Designing a Minibinder for a Transglycosylase SLT Domain-Containing Protein

The surface our binder covers is built mostly from helices and loops, with aromatic, aliphatic and polar side chains lying side by side. It belongs to a transglycosylase SLT domain-containing protein.

Target sequence: MKLAWGKKVDRAFRDKVFAICDGFKWNRETHASWLMSCMAFESGETFSPSVRNAAGSGATGIIQFMPSTAKGLGTSTAELAAMSAVDQLDYVQKYFRPYASRIGTLSDMYMAILMPKFVGQPEDSVLFLDPKISYRQNAGLDANRDGKITKAEAASKVRAKFDKGMLDRFALEL

Starting minibinder, 80 residues: QTPLDKLPAYHLLYADGGKPYIVNVYFKKKKDKKEFEKYMEKLLEKYKDNPLPFKELIKKAKEFAKKKGLEVVEFRYGPL

Modelled complex:
Amino acid sequence: MKLAWGKKVDRAFRDKVFAICDGFKWNRETHASWLMSCMAFESGETFSPSVRNAAGSGATGIIQFMPSTAKGLGTSTAELAAMSAVDQLDYVQKYFRPYASRIGTLSDMYMAILMPKFVGQPEDSVLFLDPKISYRQNAGLDANRDGKITKAEAASKVRAKFDKGMLDRFALEL
Amino acid sequence: QTPLDKLPAYHLLYADGGKPYIVNVYFKKKKDKKEFEKYMEKLLEKYKDNPLPFKELIKKAKEFAKKKGLEVVEFRYGPL
């Protein structure tokens, strides 16, 4: 099997990703690479447990845990930043648990991070609907030309990370 | 803690310099979400012809929530 981004992490990290898949009854051949791609997107391809959001939101680590999310999981962003990437995967697992049974696509995996309400919803589900966003459209945002942003459209950047992660220089054959 | 998919939420897609940004704000109470939503609608309308930089939009939104004592569970934002 081919693991997206598998060359960017060590064996201990890959083994824990597979254990997470097994624990959720996820298909290793699909879901492992979807999870890796979401982590690549969220971490700027570093897989660093300490990487911070450039916008200053306090988001930290391999899935950009918000401070309030970290607290709800029994930790803090300071503690998350100080642990190994492999140990941080325990909190990735805890985060996904409420959504795990509804994740059947890459878009679902990303929606658990971006907008959990839409996990398990159709790919053409409208996330953002506009006749009243003319202010935002004045900034030239192409995604709003029809006044709608779908689940598939919002996930497109994570799809790009999946495609990149499957290139030979990033993917690991197992 | 109540999962985020079960909470009242405000969602906004916002463009700055041709780049999309997302704002997701989760509340304990529907009343607080509605009050925040009203403010955001007024703020966006006020600046429709002179768009605020994203950082200024976030600053104003956070200041409003704090000033009104809104019970925000999570204030998530960043590039889409």

Every structure and every effect on binding here is computed, and none is measured. Each mutant is made from the best design so far, the incumbent, and compared with it. Mutations are always in the binder, and the residues they touch are the target's.

Problem. Binder Ile22, in the second strand, rests on target Leu114, Met115 and Phe128, while Tyr77, in the third, meets target Ser57. Is I22V/Y77W neutral for binding?

Solution. Yes, it is predicted to be neutral, and the incumbent stays. Valine gives up Met115, while tryptophan adds target Ala55 and Gly56. A small loss may offset a small gain.

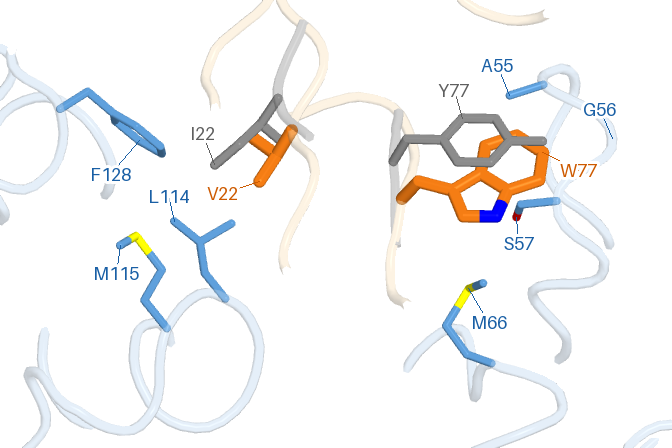
I22V/Y77W near target Ser57, Leu114, Met115 and Phe128, with old side chains gray, new ones orange and target residues blue. In every panel, a dashed line is a polar contact in that particular model; only those that persist from model to model count as bonds in the text.

Problem. Binder Asp5, in a loop, touches target Tyr99 and Pro116 and forms a salt bridge with Arg102. Binder Glu74, in the third strand, touches Met66 and hydrogen-bonds to Ser68 and Thr69. Would D5V/E74L be expected to raise or lower binding?

Solution. Lower it, most likely. Neither new side chain can be placed reliably. Removing both carboxylates plausibly costs their polar interactions, but we cannot divide the blame.

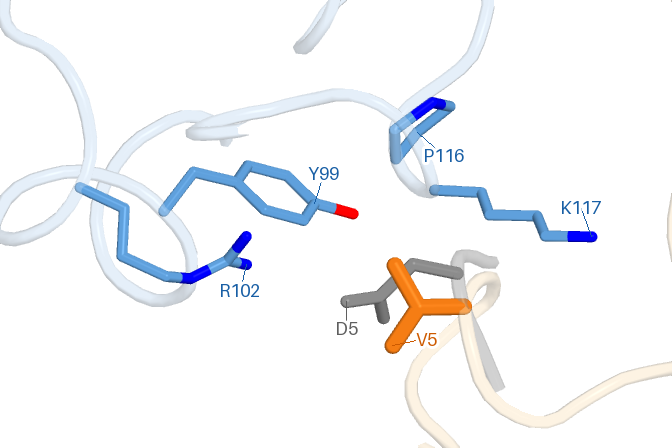
D5V beside target Tyr99, Arg102 and Pro116.

Problem. Binder His11, in the first strand, lies against target Met115, and the terminal Leu80 against target Leu114. Would H11M/L80E make the complex more or less stable?

Solution. Less stable, as modelled. Methionine adds target Phe118 and Phe128, and glutamate leaves Leu114 for a salt bridge with Lys157. An exposed ion pair may be poor payment for hydrophobic packing, though either mutation could be responsible.

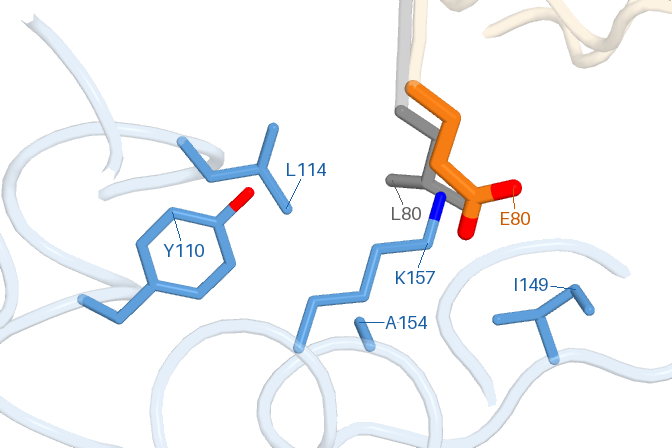
L80E with target Tyr110, Leu114 and Lys157.

Problem. Binder Phe75, in the third strand, only grazes target Met66. How is binding affected by F75V?

Solution. Hardly at all, by prediction, so the incumbent stands. Valine's backbone hydrogen-bonds to target Ser68. The ring apparently contributes little to the interface.

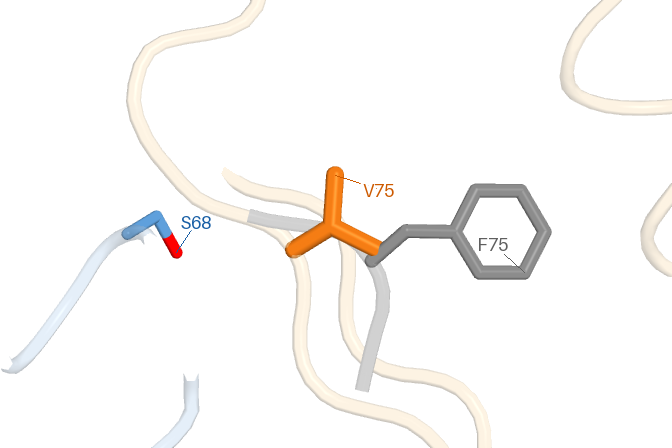
F75V next to target Ser68.

Problem. Binder Tyr14, in the first strand, has no lasting contact with the target. Is Y14G a neutral change?

Solution. Yes, computed binding is about the same, and tyrosine stays. Glycine just brushes target Gln137; there is presumably little interaction here to lose.

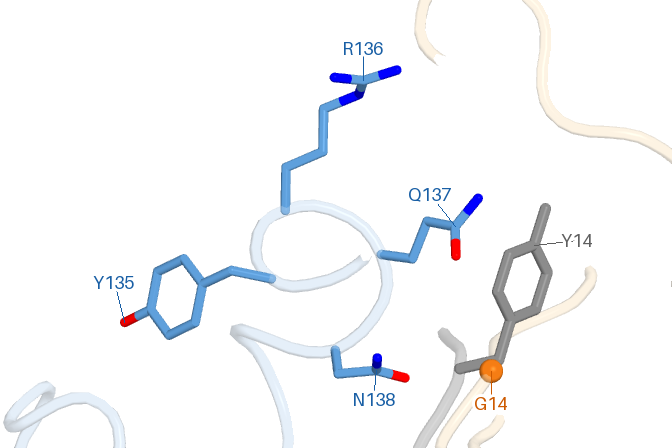
Y14G near target Gln137 and Asn138.

Problem. Gln1, at the tip of the binder's opening loop, rests on target Gly72. Should we expect Q1F to raise or lower binding?

Solution. Raise it, most likely, and this mutant becomes the incumbent. Phenylalanine settles against target Thr69, Leu73, Tyr95 and Pro98, with a hydrogen bond between its backbone and Gly72's. The ring probably buries a largely nonpolar patch that glutamine leaves uncovered.

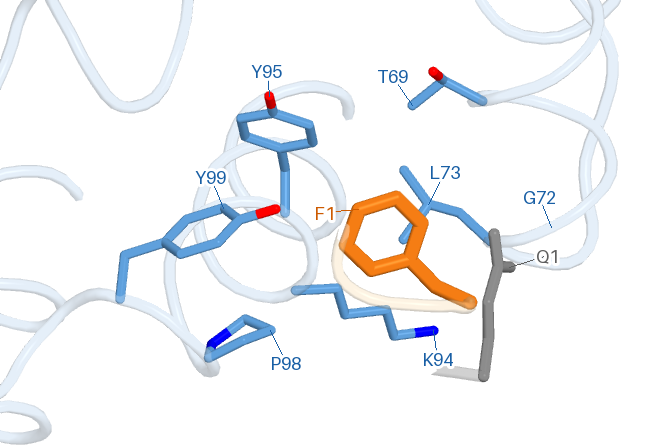
Q1F among target Thr69, Leu73, Tyr95 and Pro98, with the old binder overlaid on the new pose.

Problem. Binder Pro51, in a loop, skims target Gln137. With P51H, would the complex be more or less stable?

Solution. About equally stable in the model, and proline stays. Histidine finds no consistent partner, suggesting that this position is peripheral.

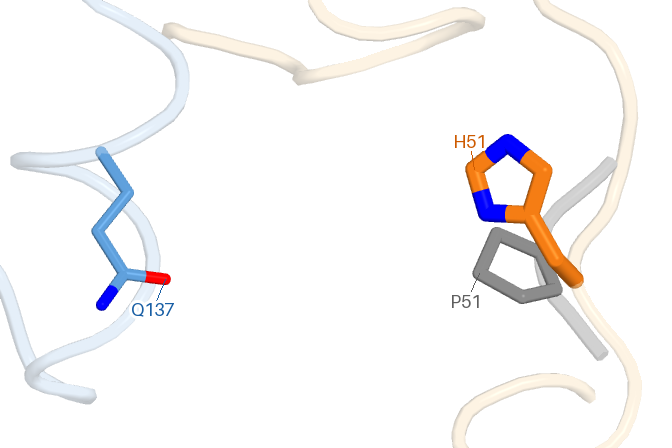
P51H near target Gln137.

Problem. Binder Phe1 covers the patch around target Tyr95, and Ile22 now touches target Leu114 and Phe128. How is binding affected by F1Q/I22L?

Solution. Negatively, the prediction says. Leucine adds Met115, but glutamine scarcely reaches even Gly72. Since we have seen position 1 changed alone, losing the ring is the likely cause.

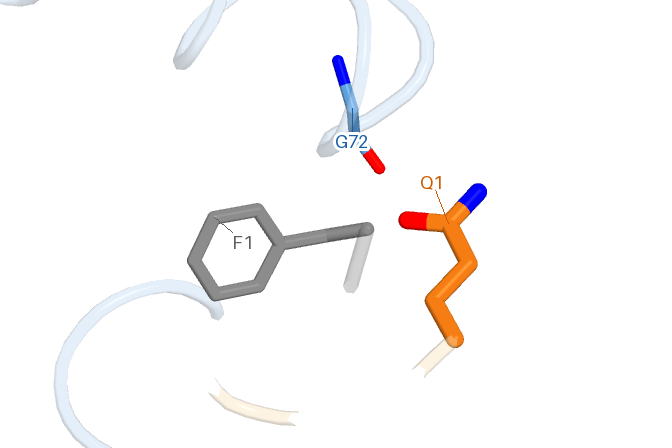
F1Q beside target Gly72, with the old binder overlaid on the new pose.

Problem. Take the same binder Phe1, along with Gly78, which lies in the third strand and brushes target Asn53 and Ala55. Is F1H/G78L neutral?

Solution. No, it is predicted to be detrimental. Histidine touches target Gly72, Leu73, Tyr95 and Pro98 but lacks the Thr69 contact and the backbone hydrogen bond. Leucine merely grazes Asn53 and Leu114. A smaller, more polar ring may suit the patch less well, although replacing glycine could also matter.

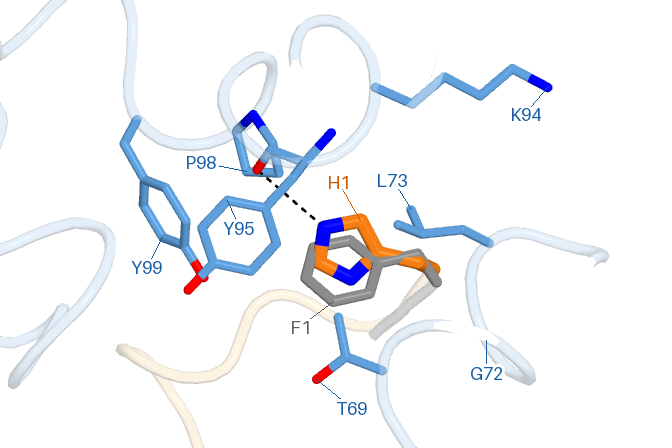
F1H among target Gly72, Leu73, Tyr95 and Pro98.

Problem. Binder Asp5 pairs with target Arg102. Binder Leu13, in the first strand, touches Phe128, Asn138 and Leu141, and its backbone hydrogen-bonds to Asn138. Would D5L/L13I raise or lower expected binding?

Solution. Lower it, most likely by a lot. Leu5 keeps Tyr99 and Pro116 without the salt bridge, and Ile13 trades Asn138 for Ile149. Binder Phe1 also loses its backbone bond. These polar losses together may explain the drop.

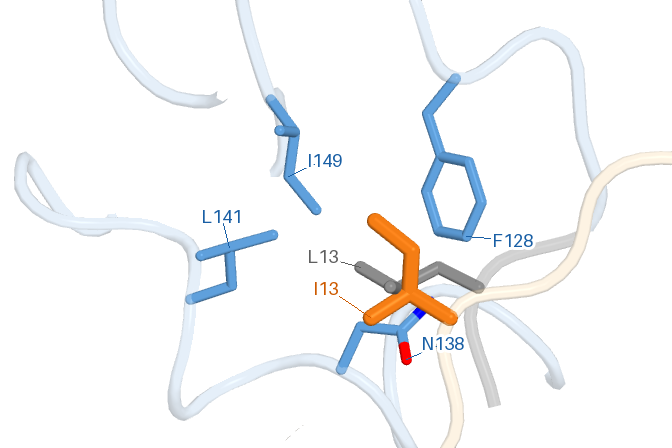
L13I with target Phe128, Asn138, Leu141 and Ile149.

Problem. Binder Ala65, in the second helix, makes no regular target contact, while Leu80 touches target Leu114. Would A65V/L80F leave the complex more or less stable?

Solution. More stable, as computed, and both mutations enter the incumbent. Val65 remains off the interface. Phe80 keeps Leu114, adds Leu141 and Ala154, and hydrogen-bonds through its backbone to Lys157. The larger ring plausibly fills this hydrophobic site better, though a contribution from valine cannot be excluded.

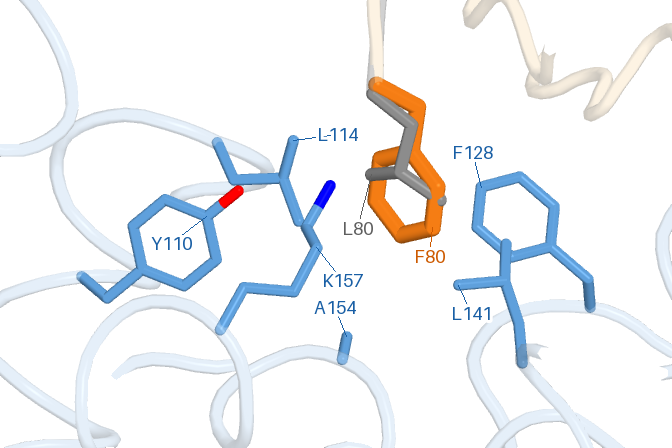
L80F among target Leu114, Leu141, Ala154 and Lys157.

Problem. Binder Asp5 still engages target Tyr99, Arg102 and Pro116, and Ala15, in a binder loop, touches Gln137. What does D5E/A15Q do to binding?

Solution. It weakens predicted binding. Glutamate keeps those partners, salt bridge included, and adds Lys117; glutamine leaves Gln137 and only skims Asp146. Binder Phe1 and Leu4 lose backbone hydrogen bonds to the target. Perhaps the longer acid displaces the opening loop, or perhaps glutamine fits poorly.

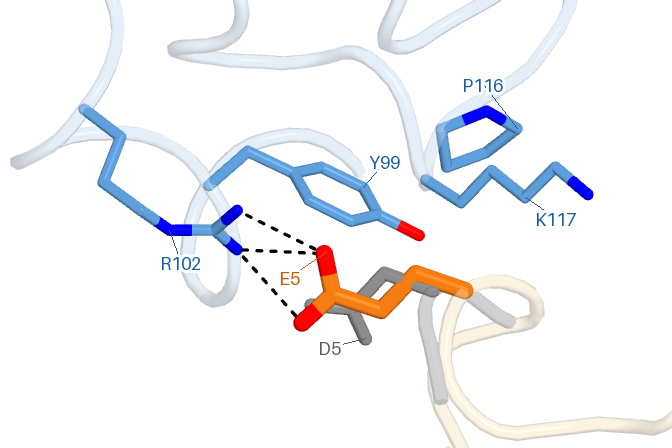
D5E with target Tyr99, Arg102, Pro116 and Lys117.

Problem. Binder His11 leans on target Met115, and Ala15 on target Gln137. Is H11S/A15N neutral for binding?

Solution. No, it is predicted to be beneficial, and it becomes the incumbent. Serine makes only glancing contacts. Asparagine keeps Gln137, bonds to it through the backbone, and hydrogen-bonds to target Asn138. Binder Leu13 also gains a backbone bond to Asn138. The amide may secure this polar edge while the small serine lets the strand settle, but neither is tested alone.

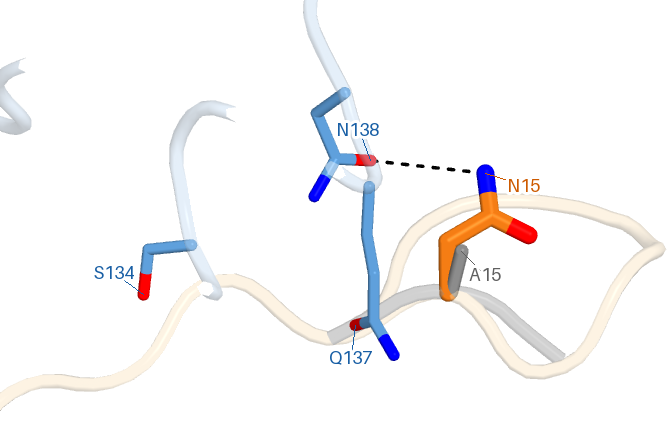
A15N beside target Ser134, Gln137 and Asn138.

Problem. Binder Pro3, in the opening loop, sits on target Pro98 and Tyr99; Val73, in the third strand, grazes target Ser68. Would P3V/V73L be expected to raise or lower binding?

Solution. Lower it, most likely. The contacts are unchanged and do not explain the result. Losing proline's rigidity is one possibility.

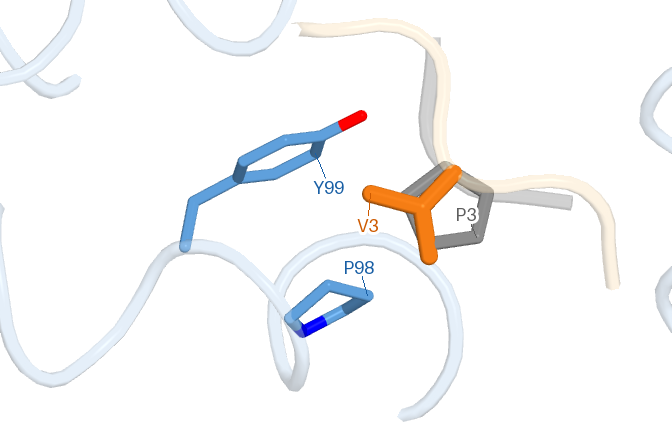
P3V against target Pro98 and Tyr99.

Problem. Binder Tyr26, in the second strand, lightly touches target Leu114, Met115 and Pro116. Binder Phe80 lies against Leu114, Leu141, Ala154 and Lys157. With Y26A/F80N, is the complex more or less stable?

Solution. Far less stable, by prediction. Alanine has no lasting contact. Asparagine hydrogen-bonds to target Tyr110 and keeps the backbone bond to Lys157, but the ring's packing is gone. That loss probably matters, and removing Tyr26 may also loosen the binder's fold.

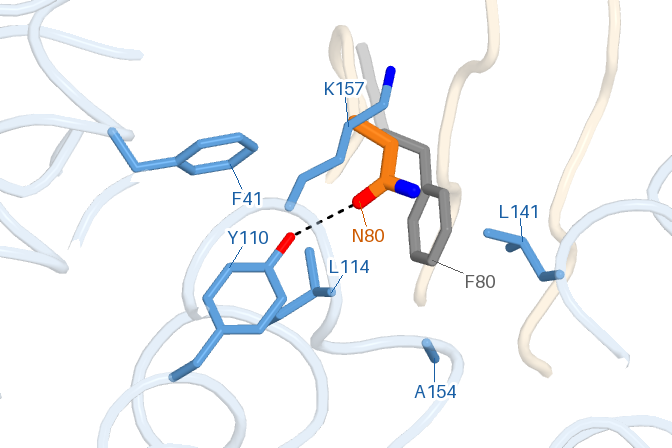
F80N among target Tyr110, Leu114, Leu141 and Lys157.

Problem. Binder Phe1 contacts target Thr69, Leu73, Tyr95 and Pro98, while Phe75 skims target Met66. How is binding affected by F1Q/F75R?

Solution. Very negatively, as modelled. Glutamine touches only Gly72, and arginine hardly meets Met66. Farther away, binder Asn15 loses its bond to Asn138, and binder Glu41 its salt bridge with Lys132. Losing Phe1 likely hurts again, and arginine may add to the cost.

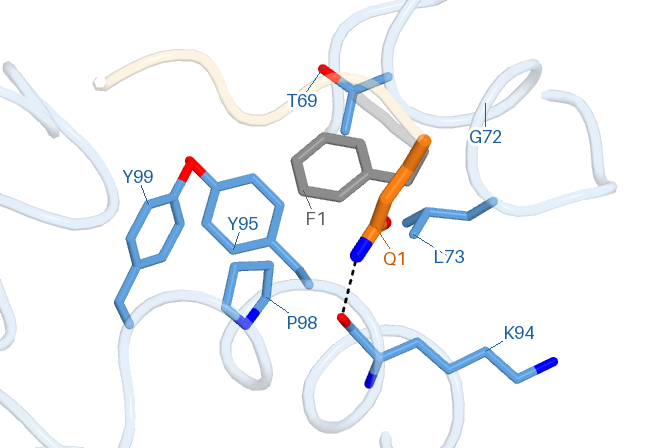
F1Q with target Gly72, Leu73, Tyr95 and Pro98.

The best design overall is Q1F/H11S/A15N/A65V/L80F. Its predicted binding is far better than the starting design's, and its interface is modelled with confidence.

Final sequence: FTPLDKLPAYSLLYNDGGKPYIVNVYFKKKKDKKEFEKYMEKLLEKYKDNPLPFKELIKKAKEFVKKKGLEVVEFRYGPF

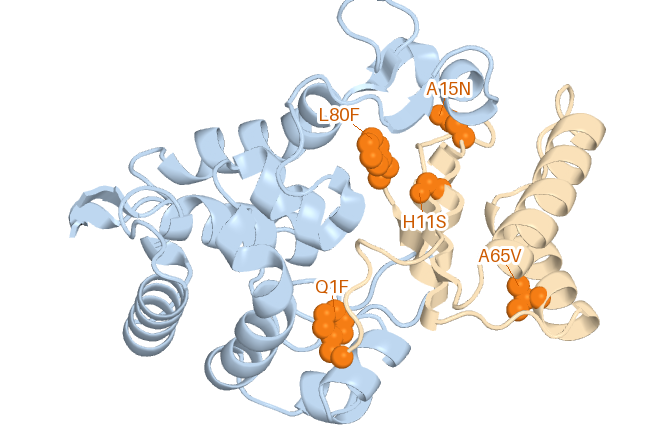
The final complex, with the target pale blue, the binder pale orange and side chains that differ from the start as orange spheres.

What, then, does this target want? The predictions favor a large nonpolar ring at each end of the binder: Phe1 on target Leu73, Tyr95 and Pro98, and Phe80 on target Leu114, Leu141 and Ala154. Only the first is supported by a single mutation. Between them, binder Leu13 and Ile22 supply aliphatic packing against target Phe128.

The favored design also has short polar side chains, with Asp5 facing target Arg102 and Asn15 facing target Gln137 and Asn138, the latter accompanied by a small serine at binder position 11. Binder Asn24, Glu74, Arg76 and Tyr77 provide further hydrogen bonds, though their separate worth is untested.

The predictions tolerate the single changes tried at binder positions 14, 51 and 75. On the evidence of paired mutations, they disfavor polar residues at either terminus, a longer or uncharged replacement for Asp5, and possibly the loss of Pro3, Leu13 or Glu74. Above all, they favor additions that leave the existing packing and backbone hydrogen bonds in place.